The target was the CRISPR type III-B/RAMP module-associated protein Cmr5 from unclassified Candidatus Bathyarchaeota.

Target sequence: MMDVPLVLMTRFFQLVSERKFAEAERILERIHARMKNSRKEEFNKGYLDALNGIVLSIRSSSGSYEFFSNLDLTDIPALKKHYEDFKKNARSRFQADYDIGYFSALTDFLRVILKTVSKTKGEDQASPESSS

Starting nanobody (VHH), numbered sequentially along the chain: QVQLQESGGGLVQAGGSLRLSCAVSGSDFDPGGGDWYRQAPGKQRELVASLYSIHTTSYADSVKGRFTITRDNAKNTVYLQMNSLKPEDTAVYYCHARHVSPKSPFSRGRYWGQGTQVTVSS

Co-folded model of the target and the binder:
Amino acid sequence: MMDVPLVLMTRFFQLVSERKFAEAERILERIHARMKNSRKEEFNKGYLDALNGIVLSIRSSSGSYEFFSNLDLTDIPALKKHYEDFKKNARSRFQADYDIGYFSALTDFLRVILKTVSKTKGEDQASPESSS
Amino acid sequence: QVQLQESGGGLVQAGGSLRLSCAVSGSDFDPGGGDWYRQAPGKQRELVASLYSIHTTSYADSVKGRFTITRDNAKNTVYLQMNSLKPEDTAVYYCHARHVSPKSPFSRGRYWGQGTQVTVSS
């Protein structure tokens, strides 16, 4: 489907969710280079626009991109709802390739977030205890 | 309503330069960047240059090294500087922007200008 390795995409999304923007942007440059050589130009354009929009939204907290900057990562039911809505739009046969790419990136982002949040809630996040 | 207006096209000799401008106006518009497409007679429209909000740019191989896309945020204007022009660059150039709502990624659209003609004589 895409010419970008899944490991690279997963790494990018994880770095963004951890707010490690310098590292995420370096990975994004590698993603851009690989997608530039793809035969799916409109899908890739939409996908890349979404990736850059996600980084901009979370990093700047500007009013133009409030949705992602205000996303509550502890509200798993809301995250699942958003994931399903993005996925539905990414699979719609009446969407242009650009929009399919756009929503595919949003779907992929939330998929990685949901896996990360599920792990965090299932793990002990406290420091080692010194008391009984 | 978002409106895009291109300007700066015209007739130029091969080897010459032109600077295209795309002024963006309207409420609730934040493109996050901007794009230039072109369409030559009898050919499909092609993406020429993209600007993303974090200074990431992309160019078609046919224009790489000759064209530069930039943005002036104060004027809400996207530019395409075209140098070392060739007859093959002759086309109608279109500005393109994606509307992204502050409240929802589902409130979206693609916006196109009406185009500006660039003609490069040999």
């Amino acid at each position: 489907m895409m010419d970008v390795p899944l490991v690279l995409m997963t790494r990018f999304f994880q770095l963004v969710s951890e707010r490690k923007f310098a590292e995420a942007e370096r990975i994004l440059e590698r993603i851009h280079a690989r997608m530039k050589n793809s035969r799916k130009e409109e899908f890739n354009k939409g996908y890349l626009d979404a990736l850059n929009g996600i980084v901009l939204s979370i990093r700047s907290s500007s009013g133009s991109y409030e949705f992602f900057s205000n996303l509550d990562l502890t509200d798993i039911p809301a995250l699942k709802k958003h994931y399903e809505d993005f996925k539905k739009n990414a699979r719609s046969r009446f969407q242009a390739d650009y929009d399919i790419g756009y929503f595919s990136a949003l779907t992929d982002f939330l998929r990685v977030i949901l896996k990360t949040v599920s792990k965090t809630k299932g793990e002990d996040q406290a420091s080692p205890e010194s008391s009984s | 309503q978002v409106q895009l207006q291109e300007s700066g096209g015209g007739l130029v000799q091969a080897g010459g330069s032109l600077r295209l401008s795309c002024a963006v106006s309207g409420s609730d518009f934040d493109p996050g960047g901007g794009d230039w497409y072109r369409q030559a007679p009898g050919k499909q429209r092609e993406l020429v240059a993209s600007l993303y909000s974090i200074h990431t740019t992309s160019y078609a191989d046919s224009v790489k090294g000759r064209f530069t896309i930039t943005r002036d945020n104060a004027k809400n204007t996207v530019y395409l500087q075209m140098n070392s022009l060739k007859p093959e660059d002759t086309a109608v150039y279109y500005c393109h922007a994606r509307h992204v709502s502050p409240k929802s990624p589902f409130s979206r659209g693609r916006y196109w200008g009406q185009g500006t003609q660039v003609t490069v004589s040999s």

All structures and binding outcomes described here came from a model, and none was measured.

## Position 32, G to A

Following the swap of G to A at position 32, in CDR1, the complex showed improved predicted binding. The glycine had made no steady contact, whereas the alanine lightly touched the target's D49 and Y65. Elsewhere, binder Y37 gained a hydrogen bond to target K45. The added methyl group may have steadied the flexible loop. This mutant became the current lead.

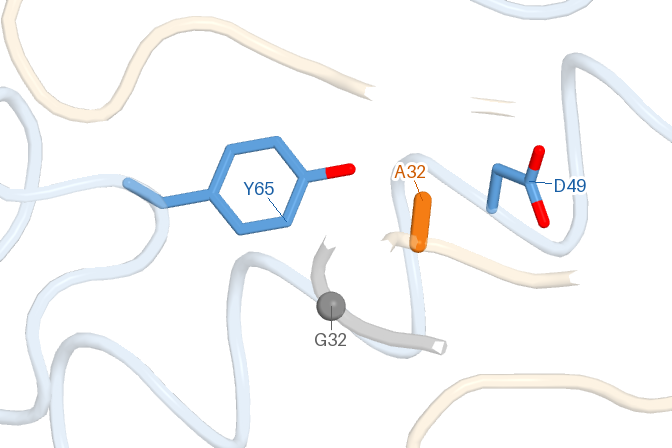
G to A at position 32 beside target D49 and Y65, with the old side chain in gray, the new one in orange and target residues in blue. Each close-up shows one of several predicted models, with close polar atoms joined by dashes; the discussion ignores those that don't recur across predictions.

## Position 110, R to F

When R to F at position 110 went into the binder, predicted affinity fell. This CDR3 arginine had formed a salt bridge with the target's E42 and rested against its Y98. Phenylalanine kept the Y98 contact but had no charge to offer E42, which probably explained the drop. The swap was not kept.

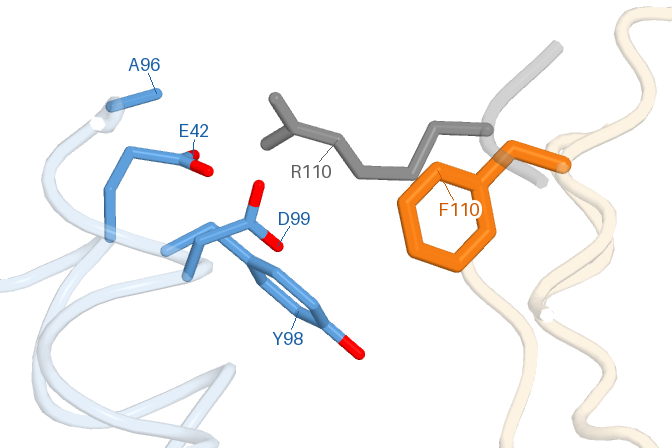
R to F at position 110, with target E42, Y98 and D99.

## Position 98, R to K

As for R to K at position 98, also in CDR3, modelled binding got much worse. The arginine had lain against the target's K45, D49 and Y98, forming a salt bridge with D49. Lysine still touched D49 but lost the bridge and the other packing. Positive charge alone was evidently insufficient, and arginine's longer reach and flat guanidinium group probably mattered. R98 stayed in the binder.

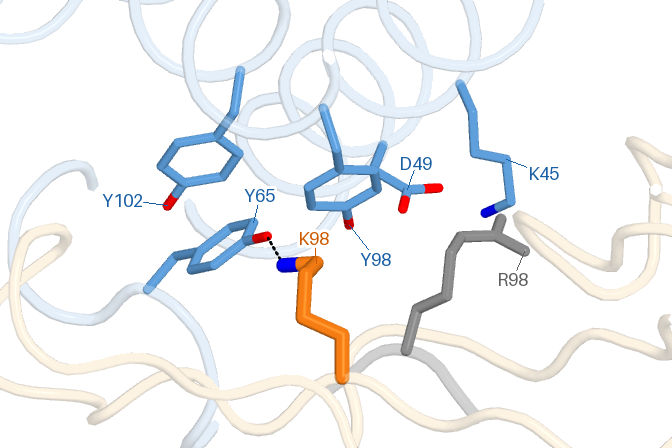
R to K at position 98, with target K45, D49 and Y98.

## Position 31, P to I

After P to I at position 31, in CDR1, the complex showed essentially unchanged predicted binding. The proline had only grazed the target's S64, and the isoleucine only grazed its L56. Some contacts formed and others broke elsewhere, but this position seemed too peripheral to matter much. The current lead kept its proline.

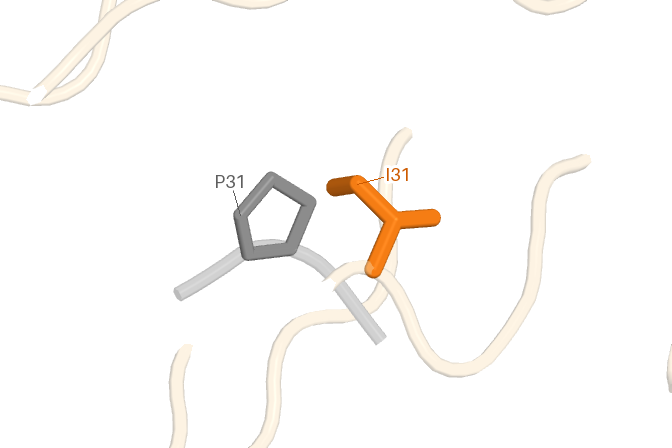
P to I at position 31, with no target residue near enough to be drawn.

## Position 102, P to V

With P to V at position 102 in CDR3, predicted affinity rose. The proline had touched the target's G63 and made backbone hydrogen bonds with its E66 and F67. Valine kept the F67 bond and settled against target L56, S57 and E66, while binder A32 and Y52 gained backbone hydrogen bonds to target N52. A compact, branched hydrophobic group appeared to suit the surface around L56. This mutant, carrying A32 and V102, became the current lead.

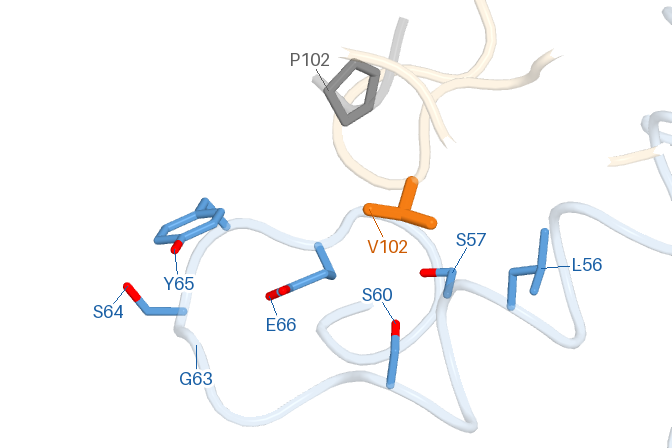
P to V at position 102, with target L56, S57, G63 and E66.

## Position 103, K to V

When it came to K to V at position 103, the binding prediction got far worse. This CDR3 lysine had lain against the target's Y65, and with valine the model could not place the binder reliably. Lysine's long, flexible chain can stretch along an aromatic ring, which a short, branched side chain may have been unable to do. The swap was discarded.

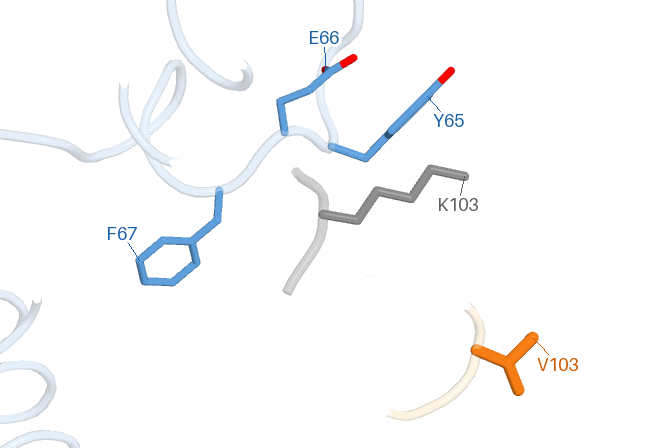
K to V at position 103, laid onto the current lead's pose, with target Y65, E66 and F67.

## Position 52, Y to A

Following Y to A at position 52, in CDR2, the complex showed severely impaired predicted binding. The tyrosine had nestled among the target's H32, N44, K45 and L48 and made a backbone hydrogen bond to its N52. The mutant gave no dependable bound structure. Removing the ring presumably took away much of the packing against this helical surface, and the current lead retained Y52.

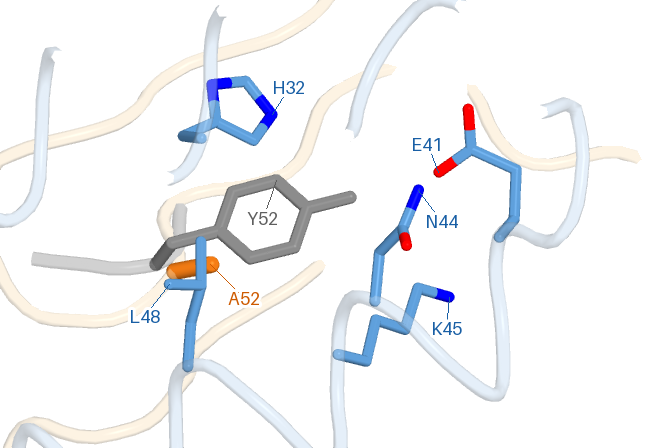
Y to A at position 52, laid onto the current lead's pose, with target H32, N44, K45 and L48.

## Position 52, Y to W

Putting Y to W at position 52 into the binder sent predicted affinity sharply down. Tryptophan touched the same target side chains as tyrosine and also reached E41. However, the backbone hydrogen bonds from binder positions 52 and 32 to target N52 disappeared, as did the contact between binder T56 and target E29. The larger ring may have nudged the neighbouring loops out of place. It was not carried forward.

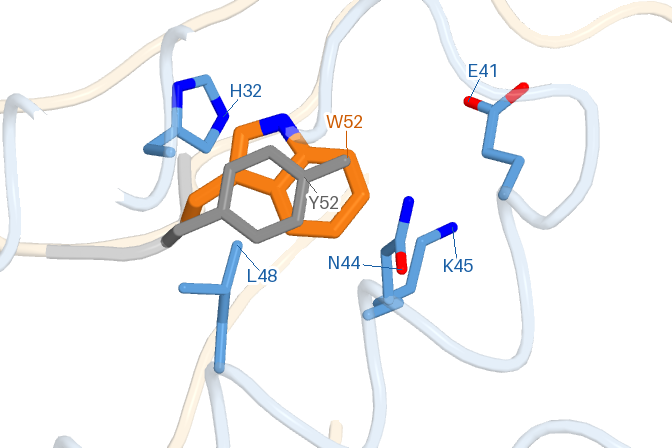
Y to W at position 52, with target H32, E41, N44, K45 and L48.

## Position 52, Y to H

For Y to H at position 52, computed binding got much worse. No trustworthy pose emerged to show what replaced tyrosine's contacts. Histidine is aromatic but smaller and more polar, so it may have covered target L48 and the stem of K45 poorly. Together with the alanine and tryptophan mutants, this suggested a site closely matched to tyrosine, which stayed.

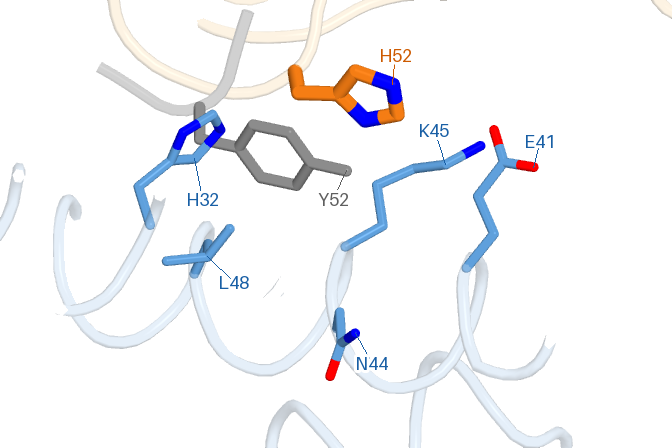
Y to H at position 52, with target H32, N44, K45 and L48.

## Position 102, V to N

After V to N at position 102, the complex showed greatly weakened binding in the model. Asparagine preserved the backbone bond to the target's F67 and the contact with its E66, but no longer lay against L56 or S57. The binder's backbone bonds to target N52 also went. A polar amide, although close to valine in size, was probably a poor partner for the leucine. The current lead kept V102.

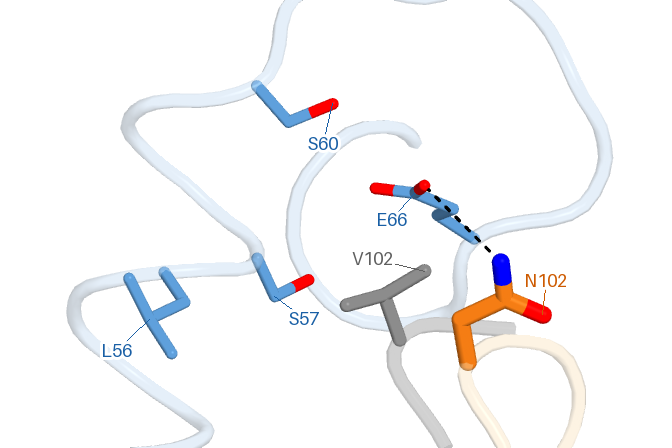
V to N at position 102, with target L56, S57 and E66.

## Position 58, S to W

Once S to W at position 58 was placed in CDR2, predicted affinity fell. The serine had just brushed the target's H32. Tryptophan leaned on target K36 instead, and the binder shifted, losing the hold of its A32 on target D49 and N52 and the hydrogen bond from its Y37 to target K45. The new contact apparently did not pay for that displacement, and the swap was dropped.

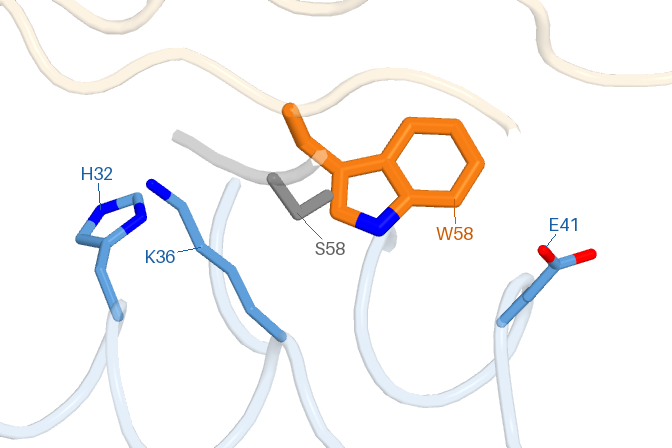
S to W at position 58, with target H32, K36 and E41.

## Position 102, V to F

In the case of V to F at position 102, modelled binding got far worse. The backbone bond to the target's F67 survived, but the ring lay against target G53, S57 and Y65, giving up valine's contacts with L56 and E66. Next door, binder K103 lost its contact with Y65. Being hydrophobic did not seem to be enough, and the ring was probably too large to sit where valine had. V102 remained.

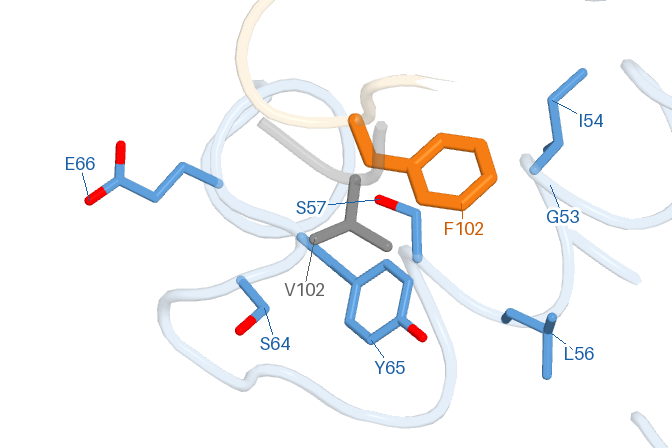
V to F at position 102, with target G53, L56, S57, Y65 and E66.

## Position 32, A to V

Following A to V at position 32, the complex showed stronger predicted binding. Alanine had touched the target's D49 and made a backbone hydrogen bond to its N52. Valine gave up that bond but pressed against both residues, and binder S50 gained a hydrogen bond to target K45. The progression from glycine through alanine to valine suggested a small space along the helix that rewarded filling. This mutant, with V32 and V102, became the current lead.

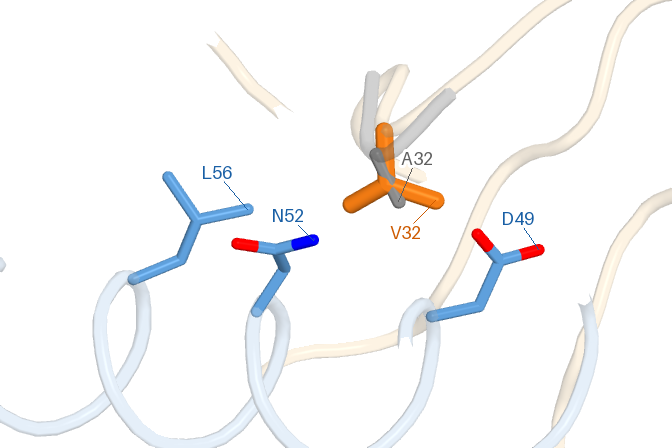
A to V at position 32, with target D49, N52 and L56.

## Position 103, K to G

With K to G at position 103 in the binder, predicted affinity dropped steeply. Glycine made a backbone hydrogen bond to the target's Y65 but had no side chain to replace lysine's packing there. Binder D35 also lost its packing against target K45. As with valine, the long side chain seemed to be missed, and glycine may have loosened CDR3 as well. The current lead kept K103.

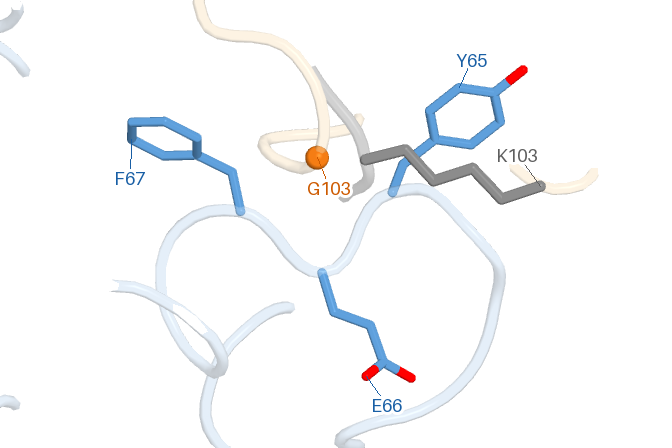
K to G at position 103, with target Y65, E66 and F67.

## Position 108, R to Y

Turning to R to Y at position 108, in CDR3, predicted binding stayed about where it was. Arginine had formed a salt bridge with the target's D99 and lain against its Y102 and F103. Tyrosine kept that packing, reached target Y98 too, and hydrogen-bonded to D99. The added aromatic contact plausibly made up for the lost charge pairing. The swap was not adopted.

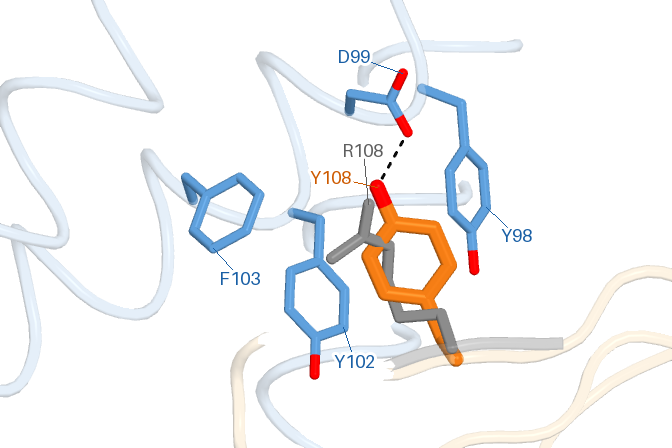
R to Y at position 108, with target Y98, D99, Y102 and F103.

## Position 35, D to S

After D to S at position 35, in CDR1, the complex showed heavily impaired predicted binding. The aspartate had sat against the target's K45 and formed a salt bridge with it. With the shorter, neutral serine, the model found no convincing placement for the binder, suggesting that this charge pair helped anchor the interface. D35 was retained.

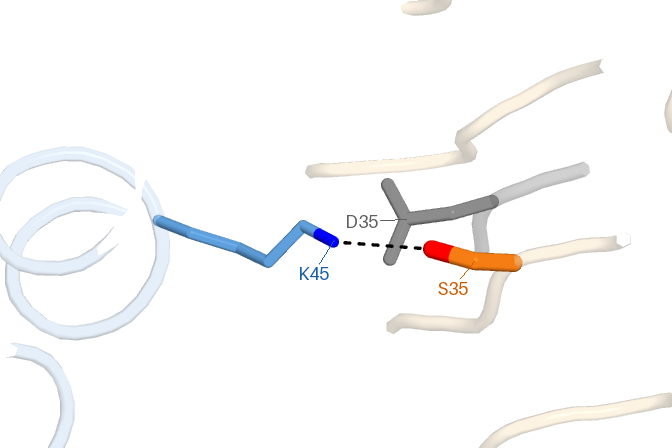
D to S at position 35, with target K45.

## The resulting design

The best design overall differed from the start by G to V at position 32, reached through alanine, and P to V at position 102. Its predicted binding was far better than that of the starting nanobody, and its interface was modelled with confidence.

Final sequence: QVQLQESGGGLVQAGGSLRLSCAVSGSDFDPVGGDWYRQAPGKQRELVASLYSIHTTSYADSVKGRFTITRDNAKNTVYLQMNSLKPEDTAVYYCHARHVSVKSPFSRGRYWGQGTQVTVSS

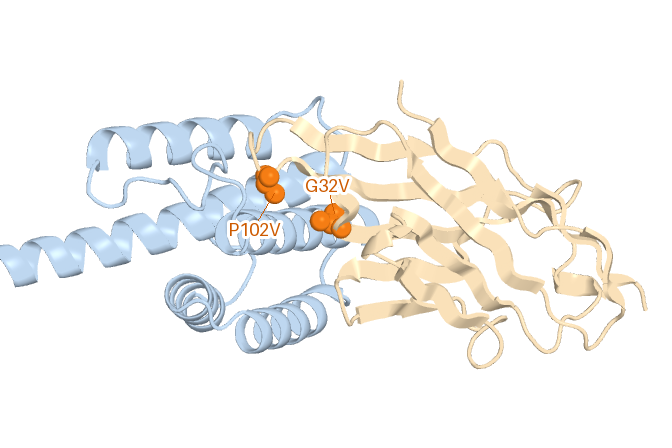
The whole final complex, with the target in pale blue, the binder in pale orange and the side chains that differ from the start as orange spheres.

## What the predictions favored

The predictions favored specific charged partners for the target's helices: binder D35 for target K45, binder R98 for target D49, and binder R110 for target E42. Binder Y37 and S50 added hydrogen bonds to K45. Position 108 was more tolerant, accepting arginine or tyrosine, each of which offered a polar group to target D99 and a flat face to the nearby aromatics.

Elsewhere they favored a close fit in shape. That meant valine at binder position 32 against target D49 and N52, valine at 102 against target L56 and S57, tyrosine at 52 among target H32, N44 and K45, and a long lysine at 103 along target Y65. Binder P105 and F106 lay against target phenylalanines, including F86, but were never varied.

The changes to avoid, according to the model, were removing the charge at binder positions 35 or 110, substituting even lysine at 98, and shortening 103. Smaller or larger replacements for Y52, a polar or bulky side chain at 102, and tryptophan at 58 also lowered predicted binding.